The target is a helix-turn-helix domain-containing protein from Chroococcales: MPKSLTTSEPNILRPEDFDPPLKRKEPSLPGYWTLKEIATELNISFRRVGYDITGYPQKNIEPSLKAFKVGPIFLVSDENALEYIKRYRERKKS

The starting antibody Fv, numbered sequentially along each chain (H: heavy, L: light, no prefix for the target), is: VH: EVQLQQSGPELVKPGASVKMSCKASGYTFTDKFMHWVKQKPGQGLEWIGYIFPKTGDTKYNEKFKGKATLTSDKSSSTAYMELSSLTSEDSAVYYCARGIPMDYWGQGTLVTVSA VL: DIVMTQSPATLSVTPGDRVSLSCRASQSVDKNLHWYRQKSHESPRLLIKYASELESGIPSRFSGSGSGSDFTLSINSVEPEDVGVYYCQNTATQVITFGSGTKLEIK

The predicted pose of the binder on its target:
Amino acid sequence: MPKSLTTSEPNILRPEDFDPPLKRKEPSLPGYWTLKEIATELNISFRRVGYDITGYPQKNIEPSLKAFKVGPIFLVSDENALEYIKRYRERKKS
Amino acid sequence: EVQLQQSGPELVKPGASVKMSCKASGYTFTDKFMHWVKQKPGQGLEWIGYIFPKTGDTKYNEKFKGKATLTSDKSSSTAYMELSSLTSEDSAVYYCARGIPMDYWGQGTLVTVSA
Amino acid sequence: DIVMTQSPATLSVTPGDRVSLSCRASQSVDKNLHWYRQKSHESPRLLIKYASELESGIPSRFSGSGSGSDFTLSINSVEPEDVGVYYCQNTATQVITFGSGTKLEIK
């Protein structure tokens, strides 16, 4: 049960706020999520997650997920990843 | 604060062209689609098309292909729409609007086509 | 193109009433359905995104529901400032379409 709408402070998501629970047990890099880790949580391709970083106009996808590019890979902060996972789950629920 | 400031009203003759602008501020211009929407007096909203400033990609409503041309200038964070071969059917307010969904709108540019 | 059909065309209400506005899509748009209000002589304003997410700064009396092809915008206690035309919008495909609008009036 999400707690984000019931607090008097800015909504801060925690891993324990998720139902169903997050699958990731150990981060590849503490404080961050990889595209593969996010894709696994959502049961989608890492390419689909990448479209939310870069945009894909042909599918009406704007950039909506902030990421740091480190060489060939993207890293997403815990805060941004958890918000993205929550948002994605809610919009695909039907 | 996000703002979209549109150019002023235009009074033009049939057959002419008009180019209007939409200057964006308060966000990264290249990260959001810019849409254009037509509204004739007392009528609903009609989507014209978008441009994605990062890539220059555009998509047009088929009704407006050949009528509207969308461009942008990343250095000035400004989107443009040119309407050609104007007729009285083109008299309307034209809005620019940011993003999907359209969370910020310009104030509108009134175009009046009069002989 | 996906046709968005709104009903009723006009809705006259008394302040405090609970109202519901309907939007139907000609084919499924999943949750890619958004609601706007346009007050007289103003630009449209986003109210609800992705069928049910309240946009920041919009009063909690507004809510949205639905998925697929049948959507409802609800106002649980109408206020005089809610007068205007309400539009639904499909963004499921590259071609974006708006409904024809529902005009909300105060009796």

All structures and binding effects here are computed predictions that await experimental testing.

In the starting design, H:F52 rests against P57 and P63, and L:Y50 against R91. What is H:F52Y/L:Y50D predicted to do to the interaction? It loosens it, so the start remains the running best. H:Y52 keeps both prolines and adds a hydrogen bond to the T54 backbone, but L:D50 makes no lasting contact. L:K31 lets go of R91 and K93, and L:E53 loses its salt bridge to R91. These losses suggest that aspartate cannot replace the ring beside R91, though neither change is tested alone.

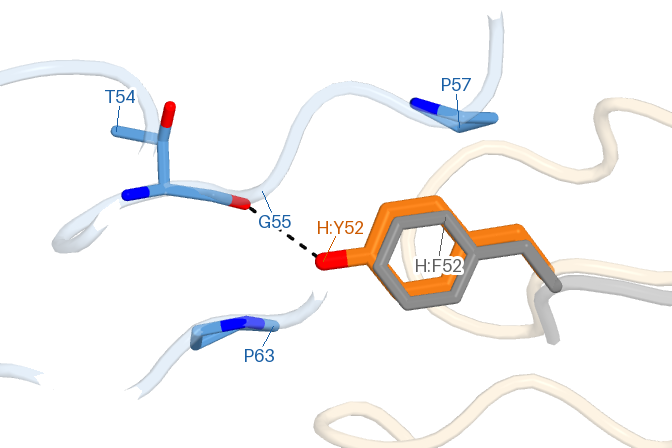
H:F52Y near T54, P57 and P63, with the old side chain gray, the new one orange and target residues blue. Here and below, any dashes link polar atoms that lie close in one sampled model; some don't hold up in repeat predictions, and the text doesn't count them.

H:D31 grazes E62 and P63, H:Y50 lies against P57 and hydrogen-bonds to its backbone, and L:E53 forms a salt bridge alongside R91. Might H:D31E/H:Y50A/L:E53I be expected to bind more poorly? No; binding should be similar, and the running best stays. H:A50 loses P57, but H:E31 reaches P63, L:I53 still leans on R91, and H:K59 gains a hydrogen bond to N60. Gains may offset losses, and the salt bridge appears dispensable in this combination.

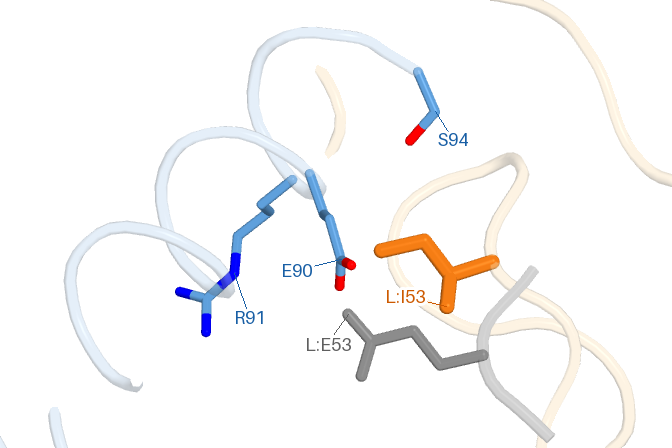
L:E53I beside E90, R91 and S94.

H:I100 sits against N60 and makes a backbone hydrogen bond to E62, while H:F52 spans P57 and P63. Which way does predicted affinity move with H:F52M/H:I100P? Sharply downward. The mutant cannot be placed reliably on the target, so its contacts are unknown. Proline lacks an amide hydrogen and restricts the backbone, which could disrupt the bond to E62, and methionine gives up a flat ring.

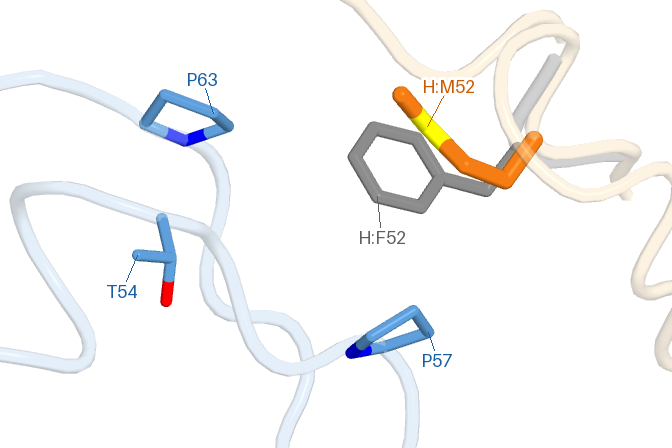
H:F52M overlaid on the earlier pose, with T54, P57 and P63.

H:K54 hydrogen-bonds to the T54 backbone, and H:G99 just brushes E62. Does H:K54F/H:G99K help or hurt modelled binding? It hurts greatly, leaving no dependable bound structure. Phenylalanine cannot supply lysine's hydrogen bond, and a long side chain may not fit where glycine sits, even with a charge that complements E62.

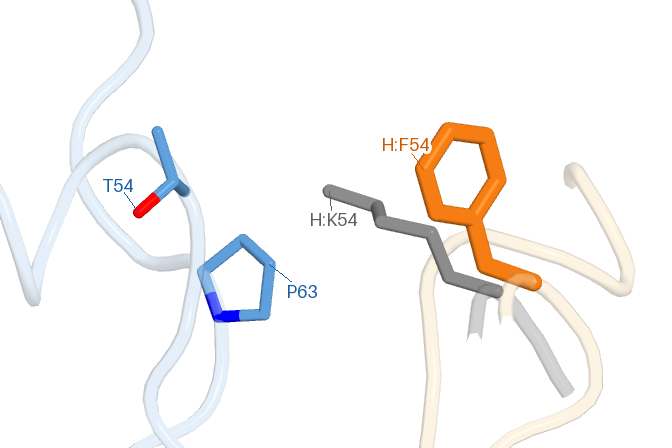
H:K54F superimposed on the earlier pose, near T54 and P63.

H:F33 contacts P57, N60 and E62, with a backbone hydrogen bond to E62. H:D31 skims E62 and P63, and the L:T91 backbone bonds to N60. Is computed binding worse or better with H:D31E/H:F33I/L:T91D? Far worse, and the mutant's position is uncertain. Because H:D31E is tolerated in an earlier combination, suspicion falls on the lost ring or the new charge near N60.

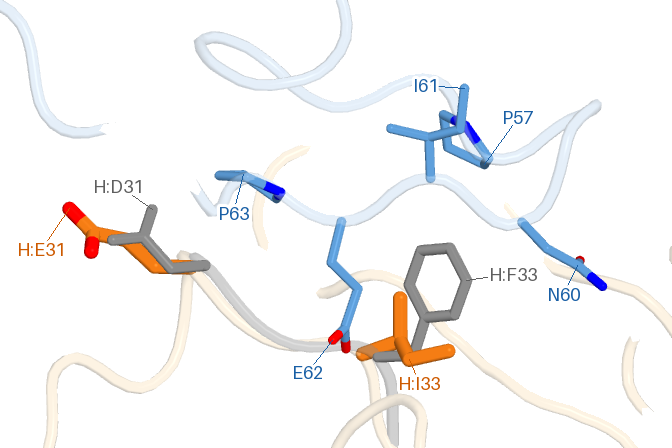
H:F33I/H:D31E laid over the earlier pose, with P57, N60, E62 and P63.

What should H:F52T alone, removing the ring that meets P57 and P63, do to the interaction? It is predicted to loosen it, and no trustworthy contacts emerge. This single change shows that the position matters in its own right. Aromatic faces stack well on proline, and threonine is probably too short to span both.

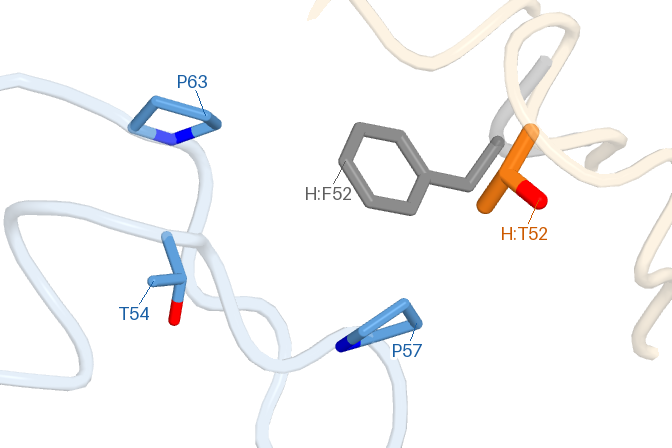
H:F52T with T54, P57 and P63.

H:G99 lightly touches E62, H:I100 engages N60 and E62, and L:K31 lies along R91 while bonding to the K93 backbone. Might H:G99K/H:I100Y/L:K31L be expected to bind more poorly? Yes, much poorer binding is expected, with no clear docking arrangement. Two larger neighbours may crowd the heavy-chain loop facing E62, while leucine forfeits lysine's hydrogen-bonding tip.

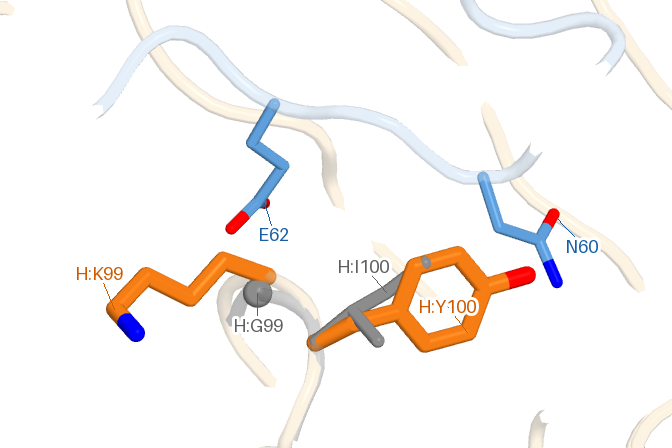
H:I100Y/H:G99K set on the earlier pose, beside N60 and E62.

H:K54 bonds to T54, L:K31 contacts R91 and K93, and L:E53 pairs with R91. In which direction does computed affinity move with H:K54N/L:K31Y/L:E53D? Steeply downward, and the complex is too uncertain to inspect. Asparagine and aspartate may fall short of their partners, or tyrosine may fit poorly by the target's tail; the effects cannot be separated.

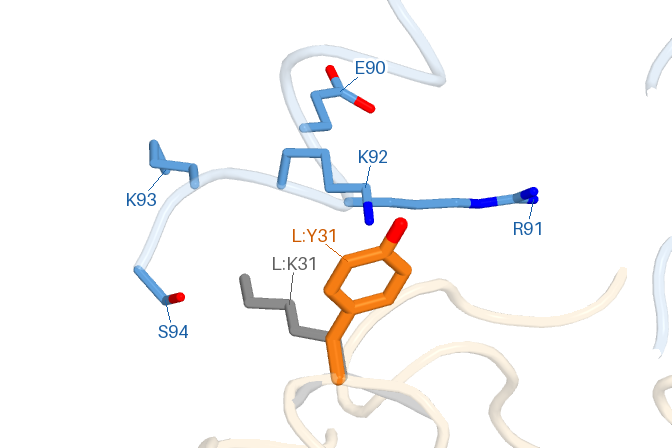
L:K31Y overlaid on the earlier pose, along E90 to S94.

H:F33 nestles among P57, N60 and E62, and L:E53 offers R91 an opposite charge. Should H:F33T/L:E53Q help or hurt binding? It should hurt badly, and the mutant has no convincing placement. Since an earlier mutant tolerates losing the charge of L:E53, the missing H:F33 ring is the likelier cause.

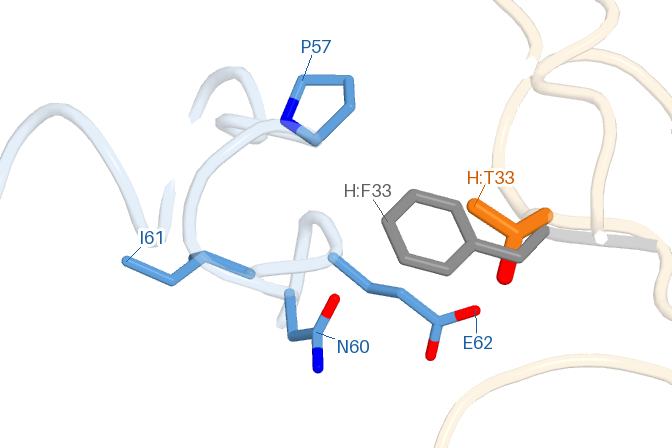
H:F33T superimposed on the earlier pose, among P57, N60, I61 and E62.

H:G99 makes only glancing contact with E62. Is predicted binding worse or better with H:G99N alone? Much worse, with no reliable bound structure. A residue can matter while hardly touching the target. Glycine probably permits a tight fit or a loop shape that other residues cannot, which also fits both mutants carrying H:G99K.

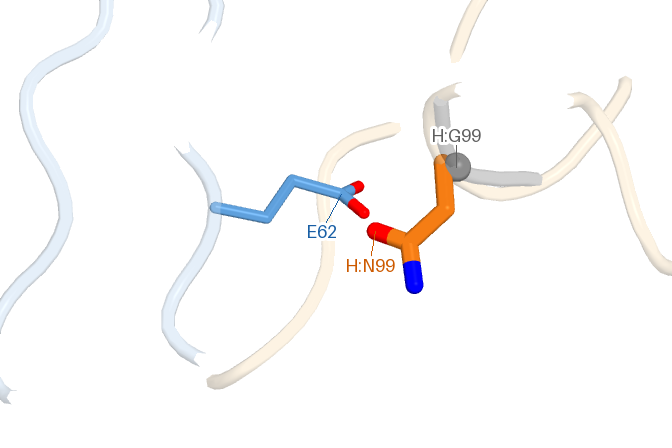
H:G99N laid over the earlier pose, next to E62.

H:I100 meets N60 and bonds through its backbone to E62, whereas L:I96 has no persistent target contact. What does H:I100L/L:I96L do to the modelled interaction? It tightens it, and this mutant becomes the running best. H:L100 preserves both contacts, and L:L96 brushes N60. H:F33 now reaches I61, H:Y50 hydrogen-bonds to N60, and H:K59 bonds to the Q58 backbone. Losses include the salt bridge from H:K32 to E62 and the bond from L:T91 to N60. Moving the side-chain branch points may let this target loop settle more snugly, though the credit belongs to the pair.

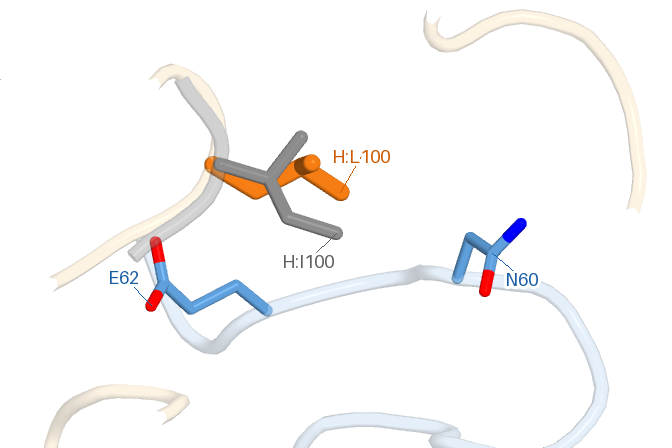
H:I100L beside N60 and E62.

In the running best, H:D57 touches P57, L:S52 has no stable target contact, and L:Q94 hydrogen-bonds to the Q58 backbone. Might H:D57E/L:S52K/L:Q94M be expected to bind more poorly? No; it should bind better, and all three changes are carried forward. H:E57 stays on P57, L:K52 grazes K93 and S94, and L:M94 releases Q58. Hydrogen bonds involving backbone form from H:T58 to Q58, L:T91 to N60 and L:K31 to R91, while some other contacts lapse. The benefit may come from this wider adjustment and cannot be assigned to one change.

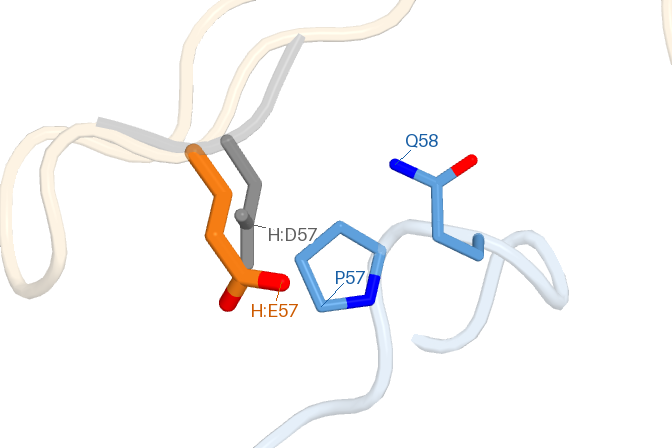
H:D57E with P57 and Q58.

H:Y50 now engages P57 and N60, H:F52 covers P57 and P63, and L:Y50 flanks R91. Which way does expected affinity move with H:Y50I/H:F52I/L:Y50D? Far downward, and no credible complex results. Three rings disappear together, probably removing broad surfaces for the prolines and arginine. The earlier tolerance of H:Y50A points more toward the other two changes.

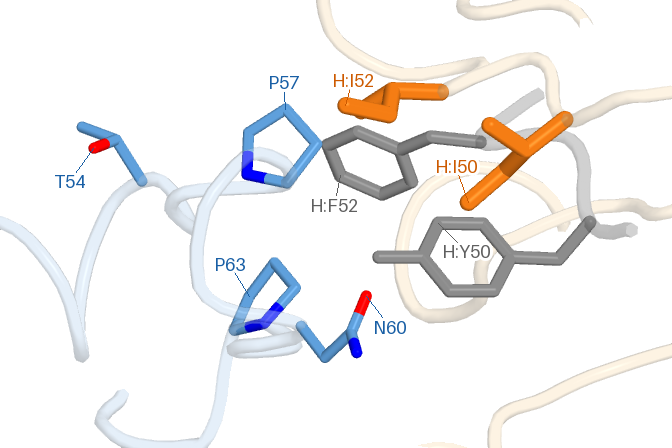
H:F52I/H:Y50I near T54, P57, N60 and P63.

H:K32 touches E62, H:F52 meets both prolines, and H:L100 lies against N60 and E62, keeping its backbone bond. Does H:K32I/H:F52L/H:L100A help or hurt predicted binding? It hurts severely, leaving the new contacts unresolved. Alanine may open a gap by N60, leucine lacks an aromatic face, and isoleucine removes a positive charge near E62. Any of these could contribute.

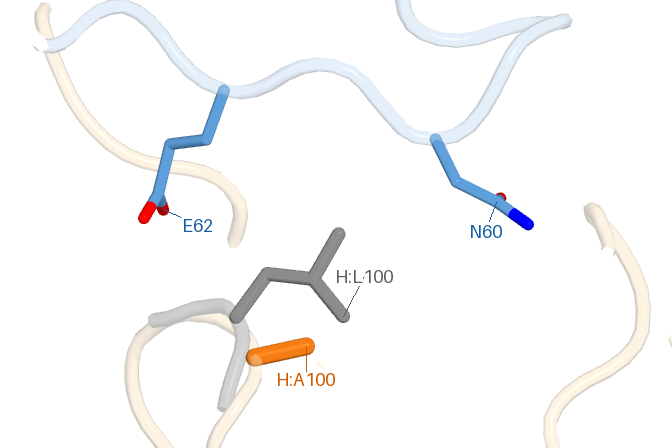
H:L100A set on the earlier pose, with N60 and E62.

H:Y50 rests on P57 and hydrogen-bonds to N60 and the P57 backbone. Is modelled binding worse or better with H:Y50F? Better, making this the running best. H:F50 retains the contact with P57 and gives up both hydrogen bonds. Only the hydroxyl is removed, so its bonds perhaps fail to repay the cost of taking it out of water; the contacts alone do not explain the gain.

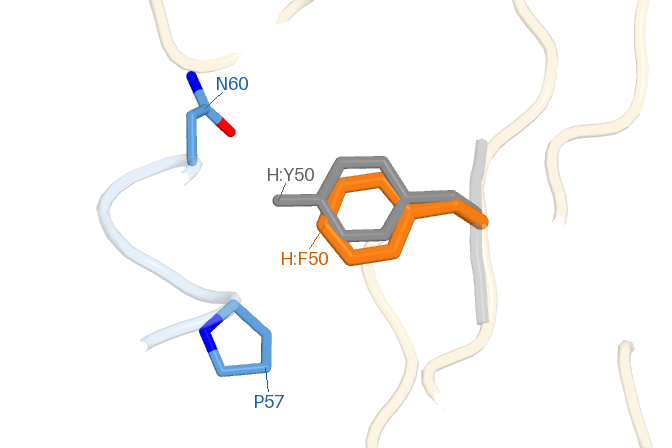
H:Y50F next to P57 and N60.

L:E53 lies against R91 in a salt bridge, and L:L96 skims N60. What is L:E53T/L:L96V expected to do to the interaction? It should loosen it greatly, so neither change is kept. Neither shorter residue holds a target contact. H:K32 and H:L100 also stop pressing against E62, and L:T91 loses its bond to N60. Given the earlier tolerance of L:E53I, losing touch with R91 may matter more than losing charge, and valine may leave the region around N60 less supported.

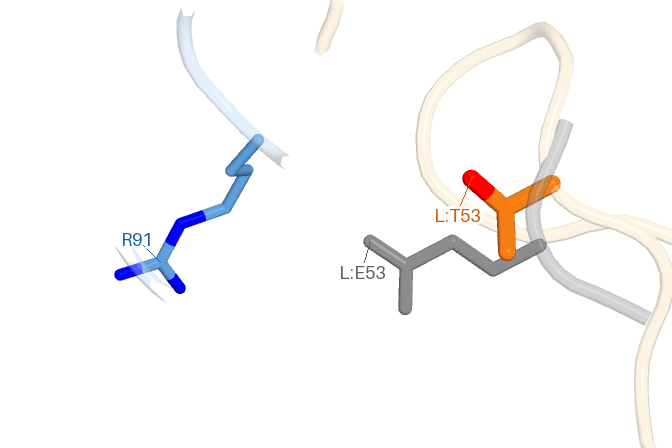
L:E53T beside R91.

The overall best carries H:Y50F/H:D57E/H:I100L/L:S52K/L:Q94M/L:I96L, has a confidently modelled interface and is predicted to bind far better than the start: VH: EVQLQQSGPELVKPGASVKMSCKASGYTFTDKFMHWVKQKPGQGLEWIGFIFPKTGETKYNEKFKGKATLTSDKSSSTAYMELSSLTSEDSAVYYCARGLPMDYWGQGTLVTVSA VL: DIVMTQSPATLSVTPGDRVSLSCRASQSVDKNLHWYRQKSHESPRLLIKYAKELESGIPSRFSGSGSGSDFTLSINSVEPEDVGVYYCQNTATMVLTFGSGTKLEIK

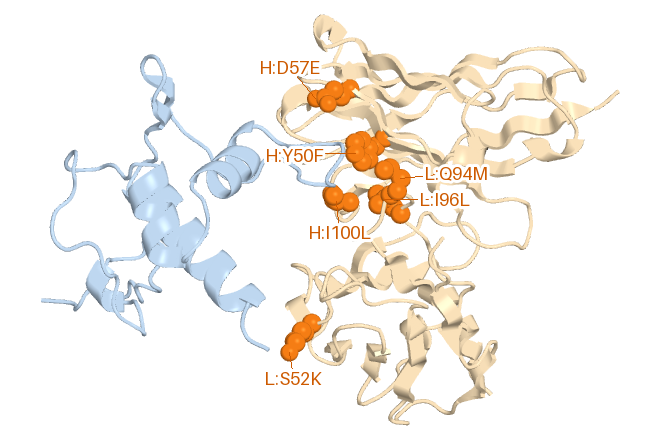
The whole final complex, with the target pale blue, the binder pale orange and side chains that differ from the start as orange spheres.

The predictions favor a binder that holds two parts of this target. For the loop from P57 to P63, they favor aromatic rings: H:F33 against P57, I61 and E62, H:F52 across both prolines, and H:F50 against P57. Single changes support phenylalanine over threonine at H:52, phenylalanine over tyrosine at H:50, and glycine over asparagine at H:99. Leucines at H:100 and L:96 are favored as a pair. The backbones of H:F33, H:T58, H:L100, L:T91 and L:T93 supply hydrogen bonds to Q58, N60 and E62, so loop shape probably matters alongside side-chain chemistry.

For R91 and the tail beyond it, the predictions favor the L:Y50 ring and a side chain at L:53 that stays against the arginine, such as glutamate. Lysines at L:31 and L:52 bond to the target's backbone there, although L:K52 is supported only together with H:E57 and L:M94.

The predictions argue against enlarging H:G99 or stripping the ring from H:F52. On evidence from combined changes only, they also disfavor losing the rings of H:F33 or L:Y50, placing proline, alanine or tyrosine at H:100, and shortening L:E53 and L:L96 together.